The target is peptide methionine sulfoxide reductase MsrA: MFNFKILIFIYIIFFSPNLMATPKTEKATFAGGCFWCMEGPFESLPGVISVVAGYSGGKEFYPTYQEVSRGKTGHRESVQIEFDSSKIRYEELLTVFWNQIDPTDNGGQFADRGNQYRTGIFYHNQTQKKAAEKSKREISESKKFPGSIVVEIIPFTSFYPAEDYHQNYYKTNSEQYKKYKKYSGREDYLEKMCRQR

The starting nanobody, numbered sequentially along its chain, is: QLQLVESGGGLVQAGGSMRLSCAASGSVSLDNVGWHRQAPGKQRELVAAISRRGAGYDDSVKGRFTISRDNTKNTVYLQMNSLKVEDTAVYYCARLELGHGLTWKYWGQGTQVTVSS

Folding the sequences together gives this model.
Amino acid sequence: MFNFKILIFIYIIFFSPNLMATPKTEKATFAGGCFWCMEGPFESLPGVISVVAGYSGGKEFYPTYQEVSRGKTGHRESVQIEFDSSKIRYEELLTVFWNQIDPTDNGGQFADRGNQYRTGIFYHNQTQKKAAEKSKREISESKKFPGSIVVEIIPFTSFYPAEDYHQNYYKTNSEQYKKYKKYSGREDYLEKMCRQR
Amino acid sequence: QLQLVESGGGLVQAGGSMRLSCAASGSVSLDNVGWHRQAPGKQRELVAAISRRGAGYDDSVKGRFTISRDNTKNTVYLQMNSLKVEDTAVYYCARLELGHGLTWKYWGQGTQVTVSS
């Protein structure tokens, strides 16, 4: 095991361009309300390389948290996921996304109200658009949720990483995160929906 | 100033029940409200909160307290059952104001709940 890793490293050093042939990495961008709550569910998935909390969907350049949190920008709190498409499919990321949100809420998510907390799927290409549309039809036809499915399927345009202290907040500020998830009503909702499965 | 207004407090014996009400003094929305309490000599603590689709409770009150909302009356309630002496406190409601933090606005003056043995 250890010697195998050493041999791979040495081989990569001498033949790096060939060993790093065509990457199979893709990006997915989702708005599911509070981006603190959206990092963990994706970071735990095999084949996910990274999850970055940030802002997407607005025309404003390099927005700050303070600007977005006032609800006056076009930006939504979002996560951008880099994934190895040979290990995990975009459709699996969609399944995780649908399980983390109230898809019938047009004004935000749980206690987080405003445009910056509206749900959305920001597709990066036509294949993602078609997959997102299919998943939304399946969710709607399942009658799992008590109302119309209002999640928007939107062309991706831009993503701006949020400030460093927002990244991995569920790990670095776990006590505050747990209180937030509990008292926002998200924890209670997700537990109820899990039991109904 | 716009404030939430608490009512329904008073004296109750241990094991008893009481319902607190939280209403707006103006056109403040009550879609996200939390009940807090402050016992003598202690810090104010959040005990229950309600949002559009869910509620959360402090472990010390879970199963005994129920937070609810009547949208037709724009009123949030805290039903308190199986009351204990340690539930004695001034109870405050406040609106949860956004972002990821638990930021509270429109604090009222509170309502006293006294649980006697």
């Amino acid at each position: 095991m250890f010697n195998f890793k050493i041999l791979i490293f040495i081989y990569i050093i001498f033949f790096s361009p060939n060993l790093m042939a065509t990457p199979k990495t893709e990006k997915a961008t989702f708005a599911g309300g509070c981006f603190w709550c959206m990092e963990g569910p994706f970071e735990s998935l095999p084949g996910v390389i990274s999850v970055v909390a940030g802002y997407s969907g607005g025309k404003e350049f390099y927005p700050t948290y303070q600007e977005v949190s006032r609800g006056k920008t076009g930006h939504r709190e979002s996560v951008q996921i880099e994934f190895d498409s040979s290990k995990i499919r975009y459709e699996e990321l969609l399944t995780v996304f649908w399980n983390q949100i109230d898809p019938t809420d047009n004004g935000g998510q749980f206690a987080d109200r405003g445009n910056q907390y509206r749900t959305g799927i920001f597709y990066h290409n036509q294949t993602q658009k078609k997959a997102a549309e299919k998943s939304k039809r399946e969710i709607s036809e399942s009658k799992k949720f008590p109302g119309s499915i209002v999640v928007e399927i939107i062309p991706f345009t831009s993503f701006y990483p949020a400030e460093d202290y927002h990244q991995n907040y569920y790990k670095t500020n776990s006590e505050q995160y747990k209180k937030y998830k509990k008292y926002s009503g998200r924890e209670d909702y997700l537990e109820k929906m899990c039991r109904q499965r | 100033q716009l404030q939430l207004v608490e009512s329904g407090g008073g004296l109750v014996q241990a094991g008893g029940s009481m319902r607190l009400s939280c209403a707006a003094s103006g056109s403040v929305s009550l879609d996200n409200v939390g009940w807090h309490r402050q016992a003598p000599g202690k810090q104010r603590e959040l005990v229950a909160a309600i949002s559009r689709r869910g509620a959360g409770y402090d472990d010390s009150v879970k199963g005994r307290f129920t937070i609810s909302r009547d949208n037709t009356k724009n009123t949030v309630y805290l039903q308190m059952n199986s009351l204990k002496v340690e539930d004695t406190a001034v109870y405050y409601c406040a609106r949860l104001e956004l972002g990821h933090g638990l930021t509270w606005k429109y604090w009222g003056q509170g309502t006293q709940v006294t649980v006697s043995s």

All structures and binding outcomes described here are computed predictions, and none has been measured.

## Trial 1: CDR3

The binder edits His100Tyr/Gly101Val make predicted binding much weaker. In the parent sequence, His100 sits among target Cys34, Phe35, Trp36, Tyr65 and Tyr117 and hydrogen-bonds to Glu77, while binder Gly101 grazes Trp36. Larger residues may crowd this aromatic pocket, but the variant cannot be placed reliably.

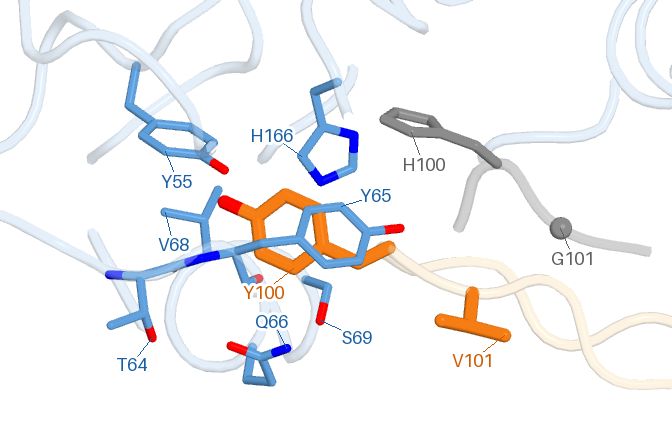
His100Tyr/Gly101Val is overlaid on the parent pose near target Tyr65 and Gln66, with old side chains gray, new ones orange and target residues blue. Each close-up shows one of several predicted models, with close polar atoms joined by dashes; the text goes by what most predictions agree on, which may be fewer bonds.

## Trial 2: CDR1 and CDR2

Built from the same parent sequence, Asn32Asp/Ala49Ser/Tyr57Phe is predicted to be the far weaker binder. Originally, binder Asn32 hydrogen-bonds to the backbone of target Ala111, Ala49 rests against target Tyr183, and Tyr57 makes a backbone hydrogen bond with target Lys182. The new contacts are uncertain, though added charge or polarity at 32 and 49 could be costly to bury.

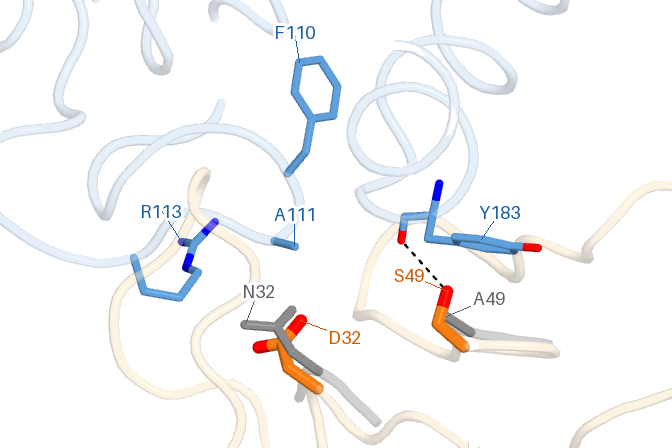
Asn32Asp/Ala49Ser is shown with target Ala111 and Tyr183.

## Trial 3: CDR1 and CDR2

The Asn32Val/Ala49Leu variant is expected to bind much less tightly, and no dependable complex emerges. A valine side chain cannot hydrogen-bond to target Ala111, and leucine may be too large beside target Tyr183.

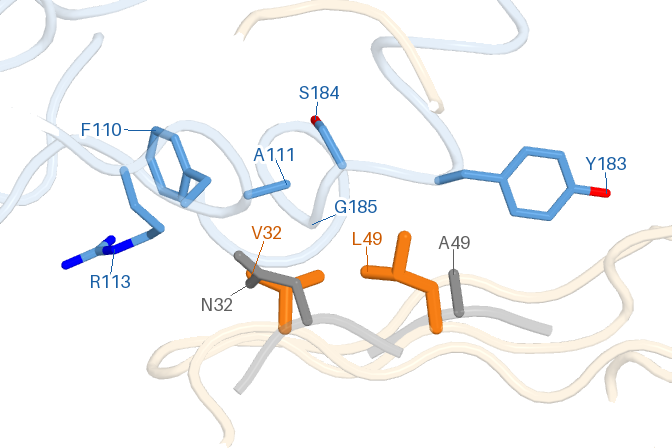
Asn32Val/Ala49Leu is shown with target Ala111, Tyr183 and Ser184.

## Trial 4: CDR2

Carrying Ala49Ile/Asp58Leu, the modelled complex appears far less stable, and its geometry is unresolved. Both original residues meet target Tyr183, Ala49 by packing and Asp58 through a backbone hydrogen bond. Bulk at 49 is again a suspect, although never tested alone.

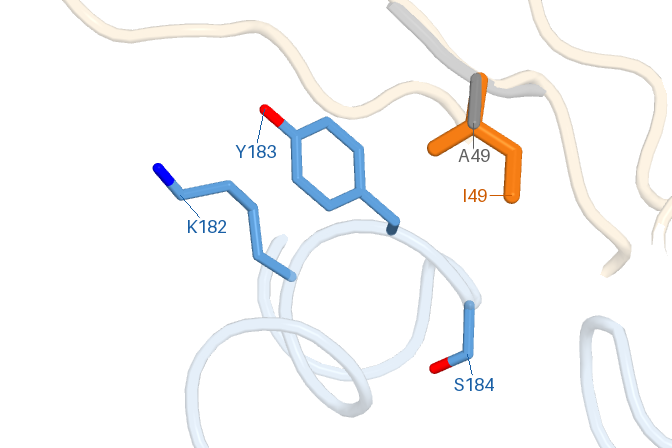
Ala49Ile is overlaid on the parent pose beside target Tyr183.

## Trial 5: CDR1 and CDR2

Asp31Glu/Tyr57Trp makes predicted binding stronger, and both edits enter the parent sequence. Binder Asp31 has no lasting contact, whereas the longer Glu31 just reaches target Arg113, perhaps adding charge attraction. Binder Trp57 loses the backbone hydrogen bond to target Lys182 and only brushes it and Tyr183. These light contacts do not fully explain the gain.

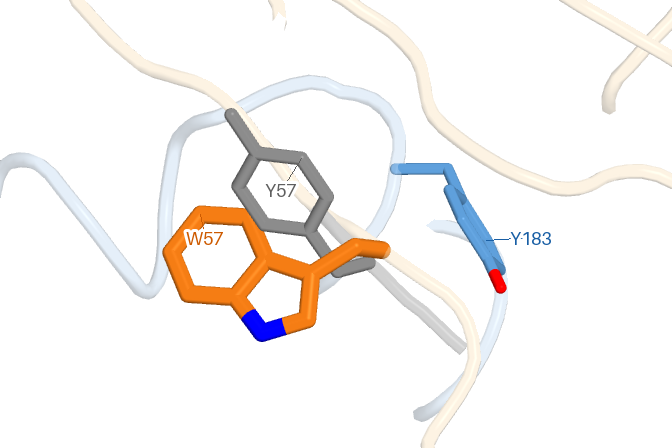
Tyr57Trp is shown beside target Tyr183.

## Trial 6: CDR2 and CDR3

Built from the new parent sequence, Asp58Ile/His100Met is computed to be the much weaker binder, with no trustworthy placement. In this parent, binder His100 lies against target Trp36 and hydrogen-bonds to Tyr65. Methionine lacks the ring and polar nitrogens suited to that role, and replacing binder Asp58 may also disturb its backbone bond with target Tyr183.

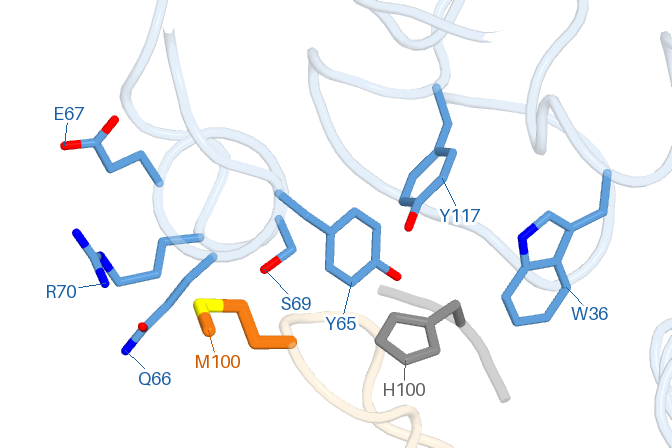
His100Met is overlaid on the parent pose near target Trp36 and Tyr65.

## Trial 7: CDR2 and CDR3

The Arg52Gly/Leu102Glu variant is expected to bind far less tightly. Binder Arg52 forms a salt bridge with target Asp105, and binder Leu102 nestles against target Lys179, Tyr180 and Tyr183. The variant's arrangement is unclear, but glycine cannot keep the bridge, and glutamate probably suits the aromatic surface poorly despite the nearby lysine.

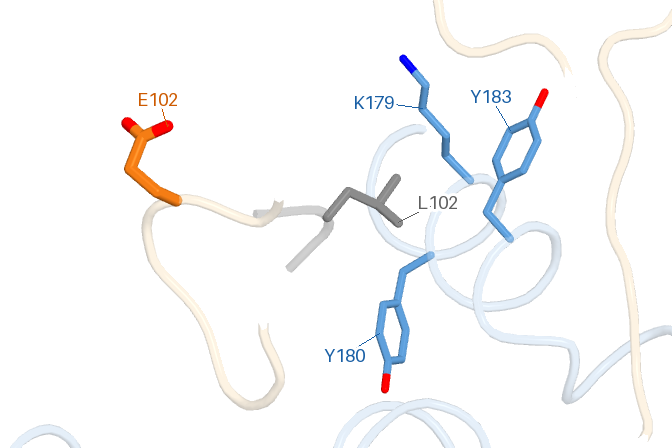
Leu102Glu is overlaid on the parent pose beside target Lys179, Tyr180 and Tyr183.

## Trial 8: CDR2 and CDR3

With Ser51Leu/Arg53Leu/Leu98Asn, the modelled complex appears much less stable and is poorly defined. Binder Ser51 touches target Ala111 and hydrogen-bonds to the Ser184 backbone, in a space that may not admit leucine. The edits also remove the salt bridge from Arg53 to target Asp102 and replace Leu98, which skims target Asp112 and Arg113, so the cause remains open.

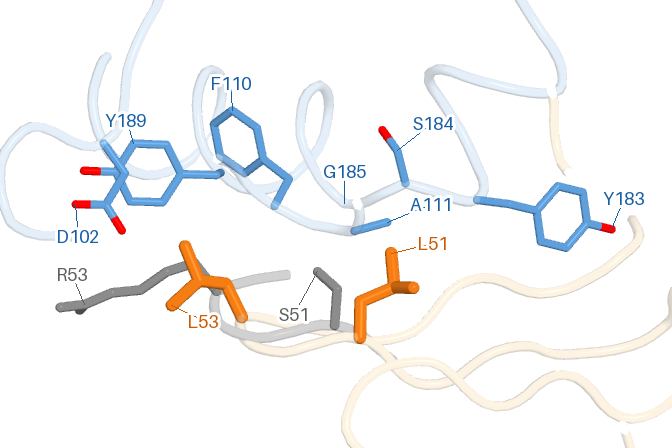
Ser51Leu/Arg53Leu is shown with target Asp102, Ala111 and Ser184.

## Trial 9: CDR2 and CDR3

Gly56Ile/Leu98Glu makes predicted binding far weaker, leaving no credible bound structure. Binder Gly56 only grazes target Lys182 and Tyr183, and Leu98 is similarly peripheral, so lost contacts explain little. Isoleucine may strain the loop, or glutamate may repel target Asp112.

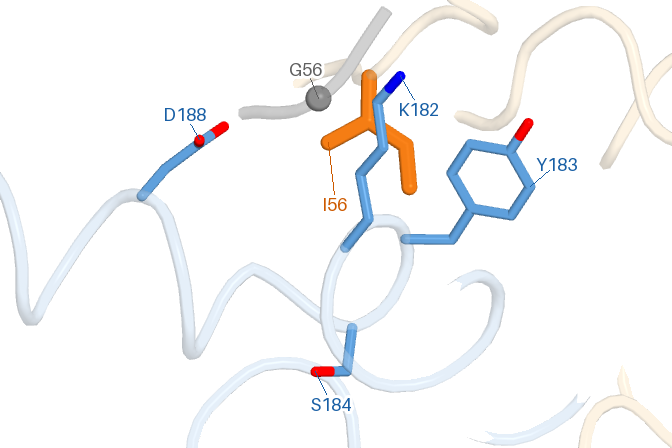
Gly56Ile is shown near target Lys182 and Tyr183.

## Trial 10: CDR2

Against the parent sequence, Gly54Ala/Asp58Phe is predicted to be the much weaker binder, and its position is uncertain. Binder Gly54 lies lightly against target Gly185 and Asp188, where even a methyl group might not fit. Alternatively, a hydrophobic residue at 58 may again unsettle the contact with target Tyr183.

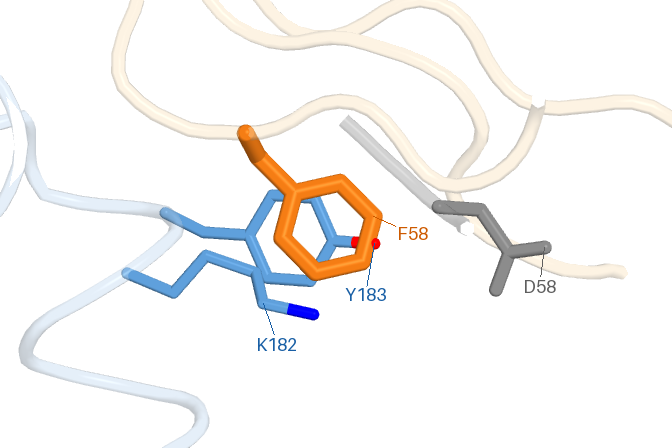
Asp58Phe is overlaid on the parent pose near target Lys182 and Tyr183.

## Trial 11: CDR1 and CDR2

The Asn32Tyr/Arg52Asn variant is expected to hold the target far less tightly. Its contacts cannot be assigned, but tyrosine may be too bulky where Asn32 meets target Ala111, and neutral Asn52 cannot reproduce the salt bridge to target Asp105.

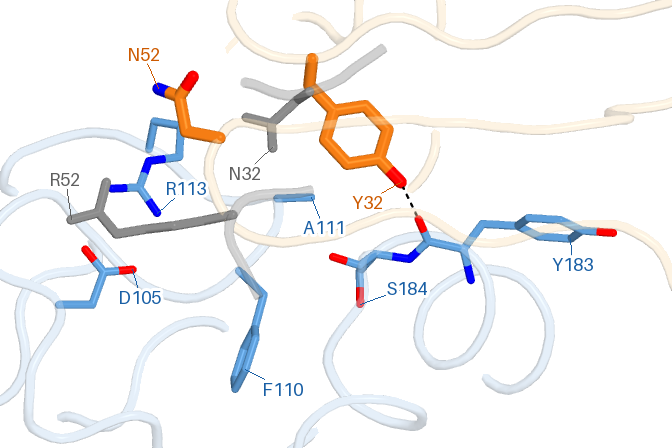
Asn32Tyr/Arg52Asn is shown with target Asp105 and Ala111.

## Trial 12: CDR2 and CDR3

Carrying Trp57His/Trp104Phe, the modelled complex appears more stable, and this variant becomes the parent sequence. Binder His57 restores the backbone hydrogen bond to target Lys182, possibly because a smaller ring lets the chain settle closer. Binder position 104 has no persistent target contact before or after, although an indirect contribution cannot be excluded.

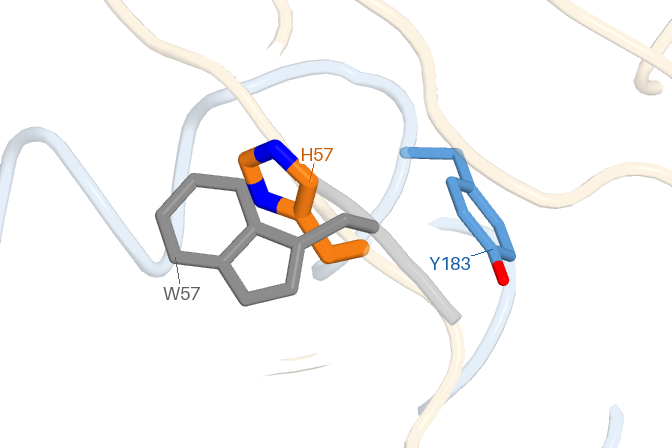
Trp57His is shown beside target Tyr183.

## Trial 13: CDR2 and CDR3

Ser51Leu/His100Lys makes computed binding much weaker, with no reliable docking arrangement. In the parent sequence, His100 occupies the aromatic pocket and hydrogen-bonds to target Tyr65 and Glu77. Lysine could pair with that glutamate but lacks a flat ring, and Leu51 may again crowd target Ala111 and Ser184.

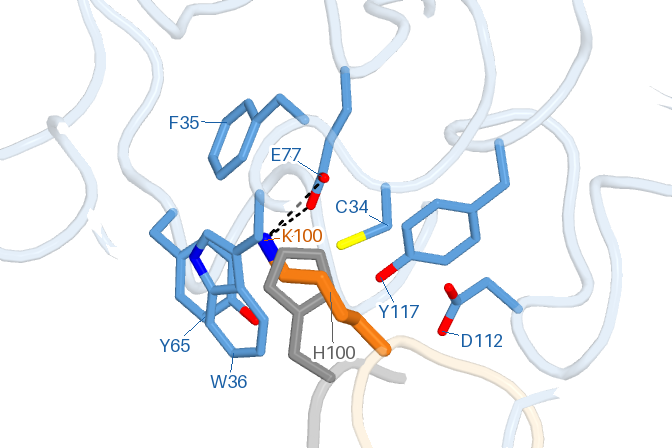
His100Lys is shown among target Trp36, Tyr65 and Glu77.

## Trial 14: CDR2

Derived from the same parent sequence, Ser51Thr/Arg53His is predicted to be the far weaker binder. Thr51 keeps the hydrogen bond to target Ser184 but leaves Ala111, while His53 replaces the salt bridge to target Asp102 with a hydrogen bond. Elsewhere, binder Leu98 gains packing against target Arg113, but Asn32 loses its hold on target Ala111, and Arg52 its packing against target Asp105. Modest substitutions thus seem to displace neighbouring contacts.

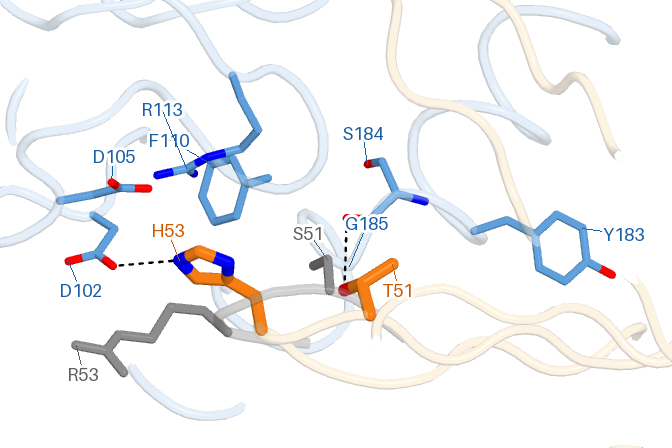
Ser51Thr/Arg53His is shown with target Asp102, Phe110 and Ser184.

## Trial 15: CDR2 and CDR3

The Ser51Ala/Arg53Gly/Leu98Ser variant is expected to bind more tightly, and all three edits are retained. Ala51 gives up the hydrogen bond to target Ser184 but stays against Ala111, and Gly53 forfeits the salt bridge to target Asp102. In exchange, binder Arg52 gains contact with target Phe110. Where Leu98 makes no steady contact, Ser98 sits against target Asp112 and hydrogen-bonds to the Arg113 backbone. Smaller side chains may allow a closer fit, though no single edit can be credited.

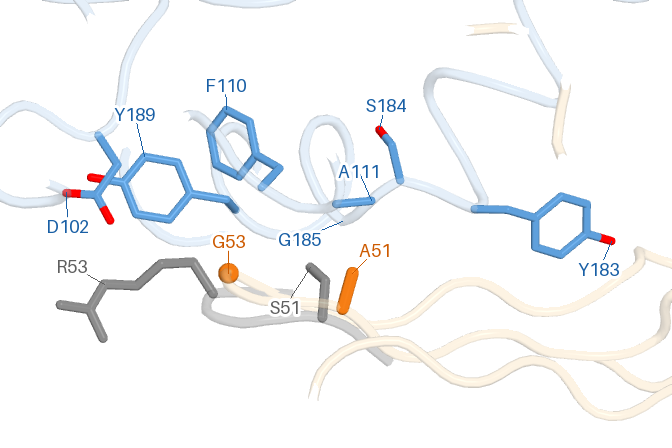
Ser51Ala/Arg53Gly is shown with target Asp102, Phe110 and Ala111.

## What the predictions favor

The best design carries Asp31Glu/Ser51Ala/Arg53Gly/Tyr57His/Leu98Ser/Trp104Phe and is predicted to bind far more strongly than the starting nanobody, through a confidently modelled interface: QLQLVESGGGLVQAGGSMRLSCAASGSVSLENVGWHRQAPGKQRELVAAIARGGAGHDDSVKGRFTISRDNTKNTVYLQMNSLKVEDTAVYYCARLESGHGLTFKYWGQGTQVTVSS

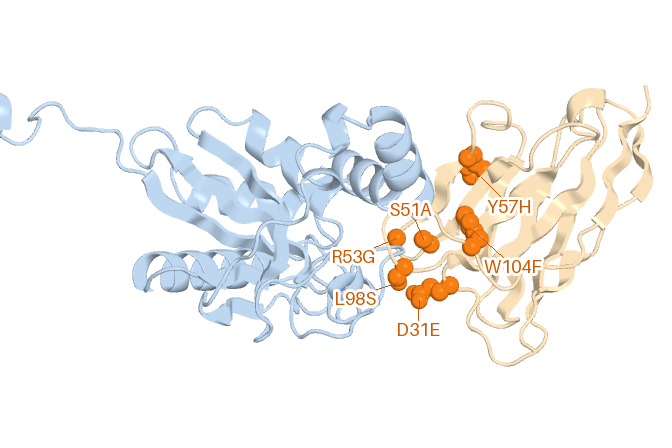
The final complex shows the target in pale blue and the binder in pale orange, with side chains that differ from the start as orange spheres.

In CDR3, the predictions favor a polar ring, His100, in the target's aromatic pocket beside Glu77, and a hydrophobic Leu102 against target Tyr180 and Tyr183. They also favor keeping binder Asn32 on target Ala111, Asp58 on target Tyr183, and the salt bridges from Arg52 to target Asp105 and from Asp59 to target Lys182. Around these anchors, the preferred binder residues are compact: Ala49, Ala51, glycines at 53, 54 and 56, and a hydrogen-bonding Ser98, with His57 preserving a backbone bond to the target.

The predictions discourage added bulk at binder positions 49, 51, 54 and 56, hydrophobic replacements for Asp58, and substitution of Asn32, Arg52, His100 or Leu102. Because every trial combines edits, each of these positional preferences remains an inference.